Designing an antibody Fv against OsmE

An arginine projects from a helix of OsmE, a protein from Pseudomonadaceae, and pairs with an aspartate of the starting antibody. The site around it includes the rest of that helix, a short strand and nearby loops.

Target sequence: MFKRALYPLAAVLLLAGCASNVQNPVDRITYRDEPLVRDVEEGMTQERVLAIGGEPSSAGARTAAPGLCHDYILSRDGKQQPYYVSFDASGRVDGKGFLTCRQLEENQRNQRR

Starting design: VH: QVQLVQSGAEVKKPGASVKVSCKASGYDFDDYGINWVRQAPRQGLEWMGMIFPYNGITRYAQKFKDRVTMTRDTSTSTVYMELSSLRSEDTAVYYCARMQLFDLSSESKDYWGQGTLVTVSS VL: DIVMTQTPLSLSVTPGQPASISCRSSESLLKYTTINYLYWYLHKPGQPPQLLIYLASNRYSGVPDRFSGSGSGTDFTLKISRVEAEDVGVYYCMQSPKLPVTFGGGTKVEIK

All structures and binding changes here come from computation, not measurement. Binder residues are labelled VH or VL, the others belong to OsmE, and numbering is sequential along each chain.

Step 1. Tryptophan goes in place of VH Asp31, and histidine in place of VH Asp103. Asp31, in CDR-H1, forms salt bridges with target Arg48 and Arg92, and meets Thr45 through packing and a backbone hydrogen bond. VH Asp103 only grazes Gln46 and Gly91. As I read the prediction, the pair is a large loss for binding. No reliable pose emerges. Losing two salt bridges is a plausible cause, though the histidine may contribute.

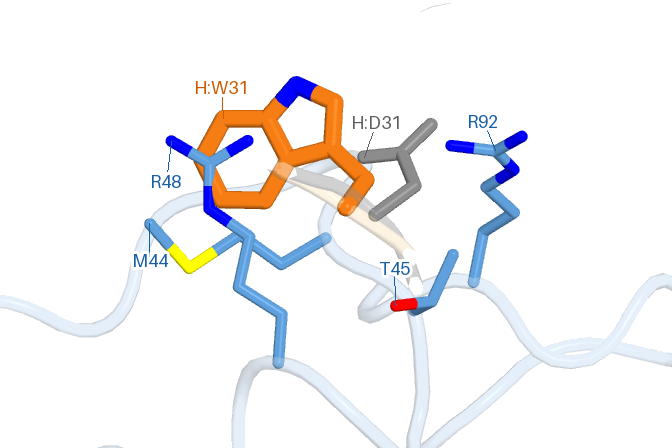
Tryptophan in place of VH Asp31, laid onto the earlier pose near Thr45, Arg48 and Arg92, with the old side chain gray, the new one orange and target residues blue. The close-ups each come from a single predicted structure, whose polar contacts are dashed; the description keeps to bonds found in a majority of the models.

Step 2. Leucine goes in place of VH Phe52, which rests against Ala51 on the target helix. The predicted verdict on binding is about steady, so phenylalanine stays. Leucine packs against both Leu50 and Ala51, suggesting that this hydrophobic patch accepts a nonpolar side chain with or without a ring.

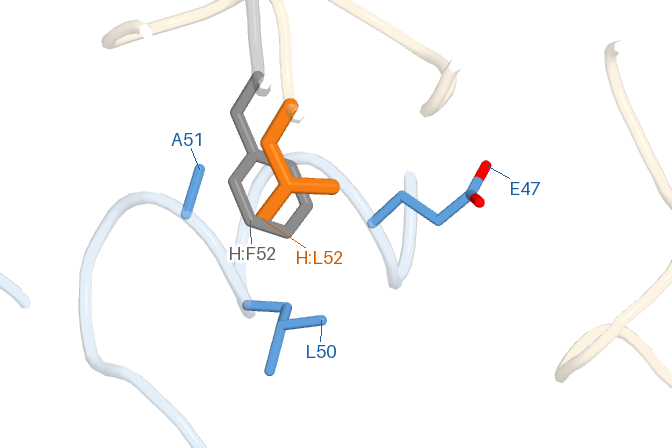
Leucine in place of VH Phe52, beside target Glu47, Leu50 and Ala51.

Step 3. Leucine goes in place of VH Tyr54, and phenylalanine in place of VL Pro97. The tyrosine lies against target Arg48 and Ile52, while the proline just reaches Glu55. This yields a binder expected to grip far less firmly than the best design so far. Its contacts cannot be assigned with confidence. A flat ring may cover the arginine better than leucine does, or replacing proline may reshape CDR-L3.

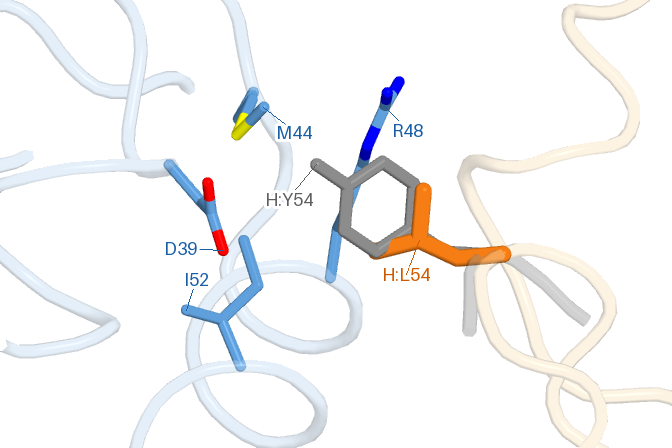
Leucine in place of VH Tyr54, near target Arg48 and Ile52.

Step 4. Methionine goes in place of VH Asp30, and serine in place of VH Tyr32. The aspartate brushes target Arg48, and the tyrosine packs against Thr45 and Glu47. Computed against the best design so far, the outcome is negative for binding. The new pose is uncertain. Serine is probably too small to supply the ring's packing, but neither replacement is tested alone.

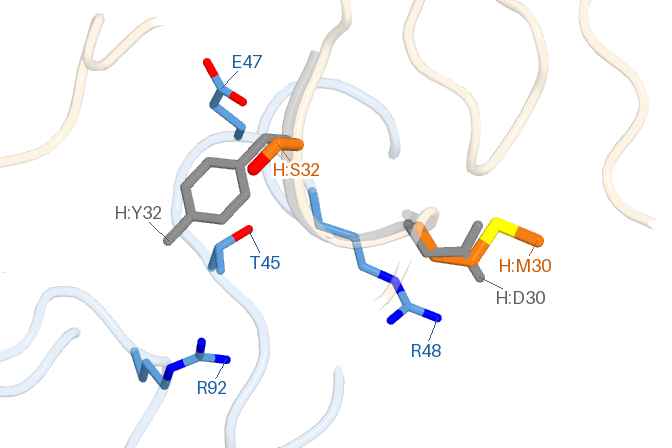
Serine in place of VH Tyr32 and methionine in place of VH Asp30, with target Thr45, Glu47 and Arg48.

Step 5. Tyrosine goes in place of VH Gly33, and leucine in place of VL Tyr32. The glycine backbone hydrogen-bonds to target Glu47, while the VL tyrosine sits against Ala59 on the strand. Note that predicted binding goes down sharply. The model settles on no dependable pose. A ring added where the backbone approaches the helix so closely could cause crowding, although the VL change may also cost something.

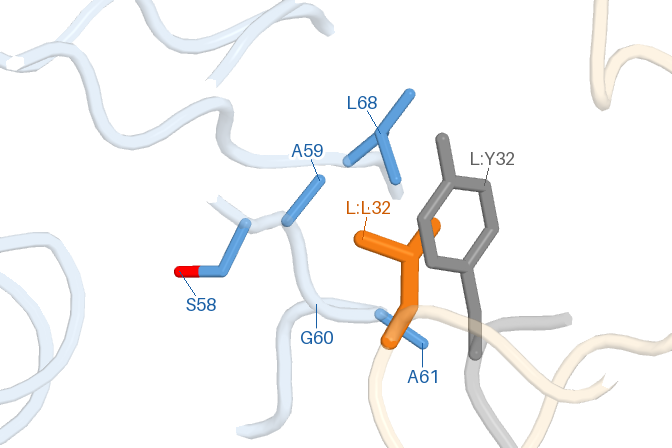
Leucine in place of VL Tyr32, beside target Ser58, Ala59 and Gly60.

Step 6. Histidine goes in place of VH Tyr32, and aspartate in place of VH Asn55. The tyrosine covers target Thr45 and Glu47, and the asparagine hydrogen-bonds to the backbone of Ala51. This variant is modelled as strongly destabilizing for binding. Its geometry is unresolved, but charged aspartate cannot donate a hydrogen bond as asparagine can, and histidine offers less packing surface than tyrosine. Either could matter.

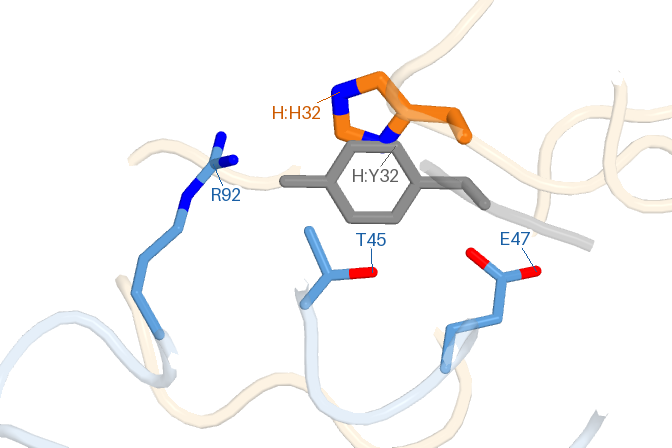
Histidine in place of VH Tyr32, with target Thr45, Glu47 and Arg92.

Step 7. Asparagine goes in place of VH Asp31, the partner of target Arg48 and Arg92. The way I see it, this replacement is a large predicted loss for binding. There is no trustworthy pose to inspect, yet the comparison is instructive: asparagine keeps roughly the shape of aspartate while removing its charge. The negative charge therefore seems to be what the two arginines require.

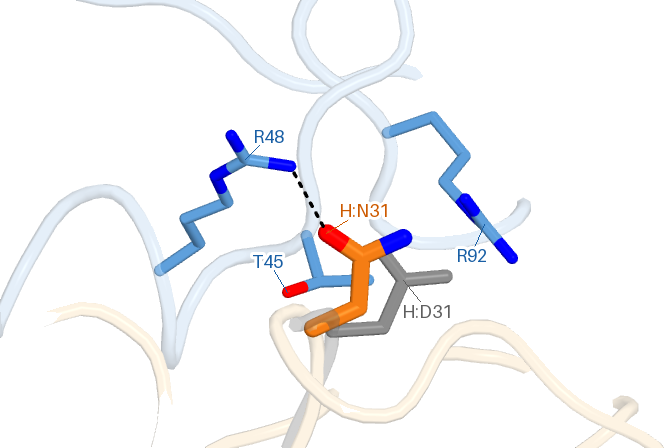
Asparagine in place of VH Asp31, with target Thr45, Arg48 and Arg92.

Step 8. Serine goes in place of VH Asp28, and alanine in place of VH Leu104. The aspartate lies at the edge of contact with target Arg48. The leucine, in CDR-H3, packs against Leu68 and hydrogen-bonds through its backbone to Gln46. The computed verdict is that binding is much worsened. The new contacts are unknown, and the cost could lie in weaker attraction to the arginine, lost hydrophobic contact, or both.

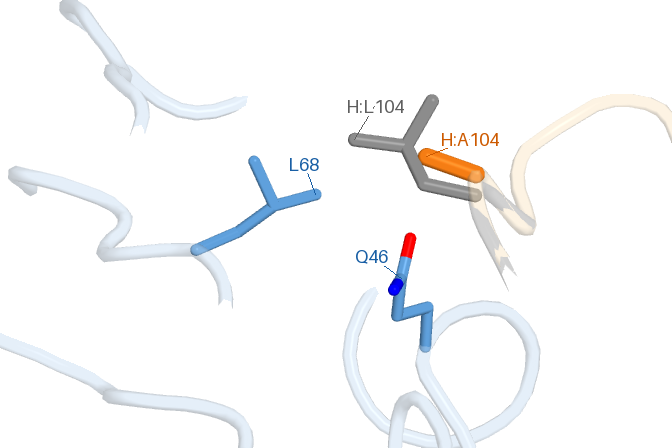
Alanine in place of VH Leu104, near target Gln46 and Leu68.

Step 9. Methionine goes in place of VH Asp31, and threonine in place of VH Gly33. The aspartate engages target Thr45 and both arginines, and the glycine backbone bonds to Glu47. The resulting binder is predicted to hold OsmE far less firmly than the best design so far. It cannot be placed reliably. Step 7 suggests that removing the charge would be enough, so this says little about threonine itself.

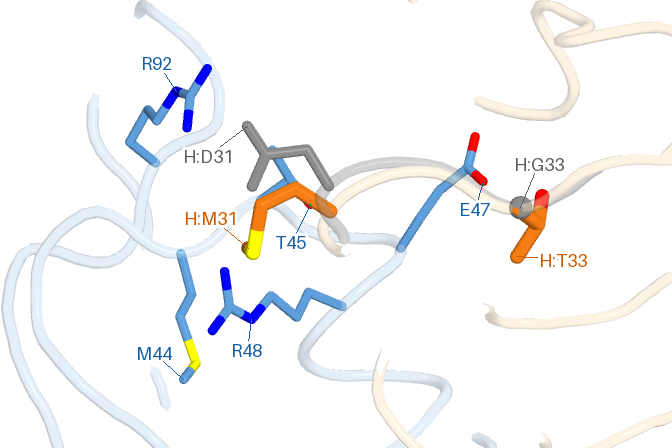
Methionine in place of VH Asp31 and threonine in place of VH Gly33, laid onto the earlier pose near target Thr45, Glu47, Arg48 and Arg92.

Step 10. Valine goes in place of VH Leu104, which contacts target Leu68 and Gln46. Against the best design so far, the computed outcome is essentially flat, and leucine is retained. Valine still packs against Leu68, but the backbone hydrogen bond to Gln46 disappears. That bond appears dispensable, and a shorter branched side chain seems sufficient for the packing.

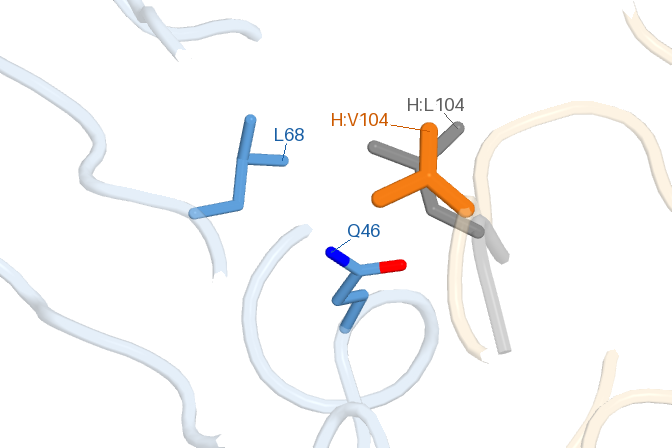
Valine in place of VH Leu104, near target Gln46 and Leu68.

Step 11. Lysine goes in place of VH Asp28, which makes only glancing contact with target Arg48. Here we note that modelled binding goes down. No clear pose is available, but a positive charge near an arginine is likely to be repelled. Charges act over a distance, so even a peripheral residue can matter.

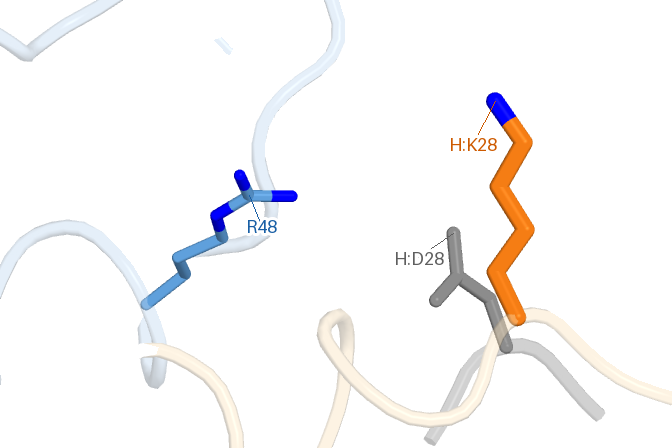
Lysine in place of VH Asp28, near target Arg48.

Step 12. Glutamine goes in place of VH Asn55, whose side chain hydrogen-bonds to the backbone of target Ala51. The prediction classes this change as destabilizing for binding. Where the glutamine sits remains in doubt. It carries the same amide on a longer arm, so the extra reach may spoil the geometry of the bond.

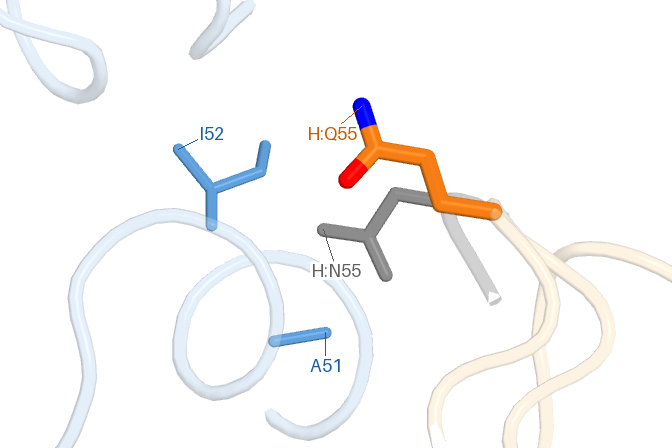
Glutamine in place of VH Asn55, beside target Ala51 and Ile52.

Step 13. Asparagine goes in place of VH Phe52, and leucine in place of VL Tyr32. The two rings rest on target Ala51 and Ala59, respectively. I read the pair as a large loss for predicted binding, which leaves the starting design as the best so far. No convincing pose is found. Polar asparagine may suit the hydrophobic patch poorly, but the VL leucine also appears in step 5 and could share the blame.

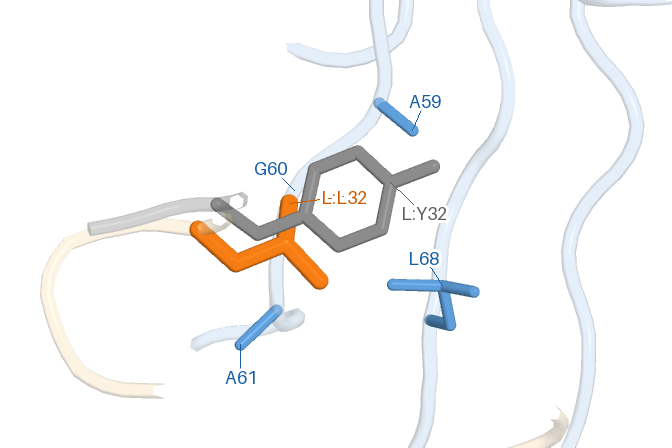
Leucine in place of VL Tyr32, laid onto the earlier pose near target Ala59, Gly60 and Ala61.

Step 14. Threonine goes in place of VH Asp30, and lysine in place of VH Ile57. The old residues only skim target Arg48 and Ala51, respectively. The predicted verdict is improved binding, and both replacements are carried forward. Threonine hydrogen-bonds to Arg48 through its side chain and its backbone, while lysine reaches the backbone of Ala51 with a hydrogen bond. Turning marginal contacts into defined polar ones probably explains the gain, though the credit cannot be divided.

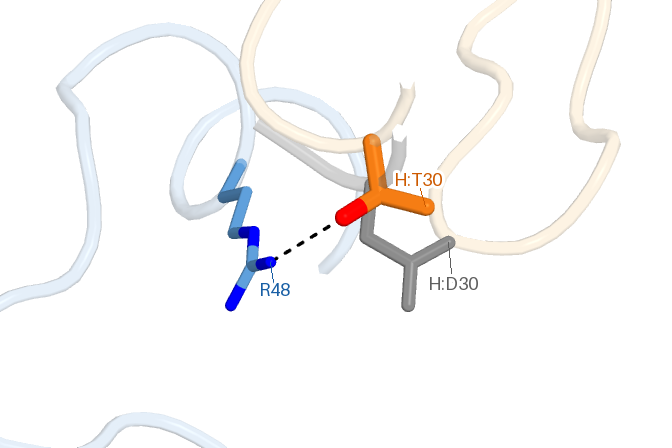
Threonine in place of VH Asp30, beside target Arg48.

Step 15. Isoleucine goes in place of VL Tyr32, which now lies against target Ala59 and Gly60. This yields a binder expected to grip far more firmly than the best design so far, and it is kept. VL Ile32 and VL Thr34 both form backbone-to-backbone hydrogen bonds with Ala59, while VL Thr33 packs against that alanine and bonds to its backbone. Isoleucine branches close to the main chain and favors extended conformations, so it may help CDR-L1 line up along the target strand in a way that leucine might not.

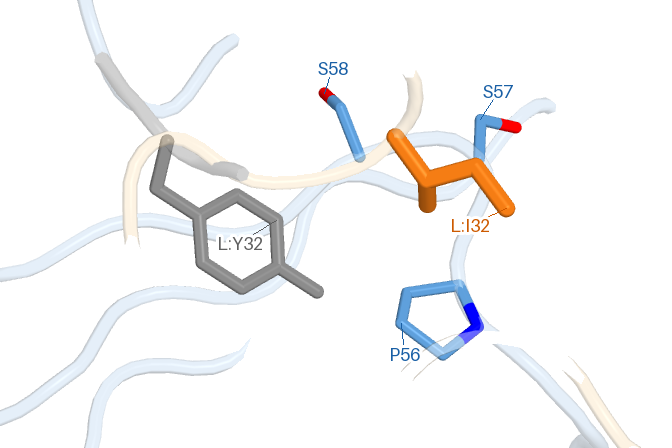
Isoleucine in place of VL Tyr32, with the old binder laid onto the new pose near target Pro56, Ser57 and Ser58.

The best design overall carries threonine in place of VH Asp30, lysine in place of VH Ile57 and isoleucine in place of VL Tyr32. It is predicted to bind far better than the start, and its interface is modelled with confidence.

Final design: VH: QVQLVQSGAEVKKPGASVKVSCKASGYDFTDYGINWVRQAPRQGLEWMGMIFPYNGKTRYAQKFKDRVTMTRDTSTSTVYMELSSLRSEDTAVYYCARMQLFDLSSESKDYWGQGTLVTVSS VL: DIVMTQTPLSLSVTPGQPASISCRSSESLLKITTINYLYWYLHKPGQPPQLLIYLASNRYSGVPDRFSGSGSGTDFTLKISRVEAEDVGVYYCMQSPKLPVTFGGGTKVEIK

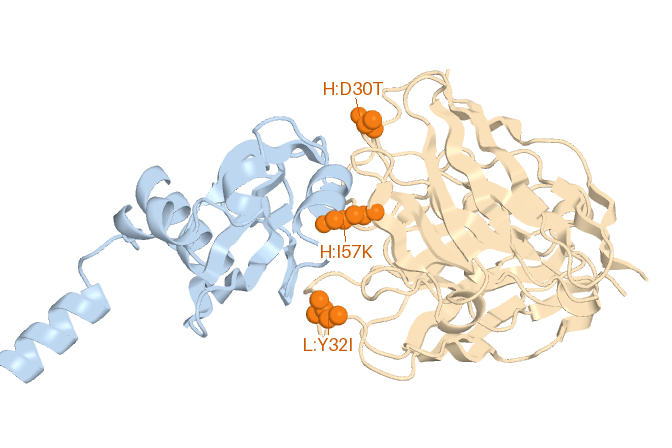
The whole final complex, with the target pale blue, the binder pale orange and the side chains that differ from the start as orange spheres.

Around the target's arginines, the predictions favor aspartate at VH 31, bridging Arg48 and Arg92, and at VH 28, which also pairs with Arg48 in the final model. Along the helix, they favor a nonpolar side chain at VH 52, asparagine at VH 55, and the hydrogen-bonding combination of VH Thr30 and VH Lys57. VH Tyr32, Gly33 and Tyr54 look worth keeping, although they are only changed alongside other residues. Leucine or valine at VH 104 covers target Leu68. At the strand, the predictions favor isoleucine at VL 32, with its loop paired to the backbone of Ala59. They argue against neutralizing VH Asp31, putting a positive charge at VH 28 or lengthening VH Asn55 and, less certainly, against adding bulk at VH Gly33 or stripping hydrophobic surface from VH 52 and VH 104.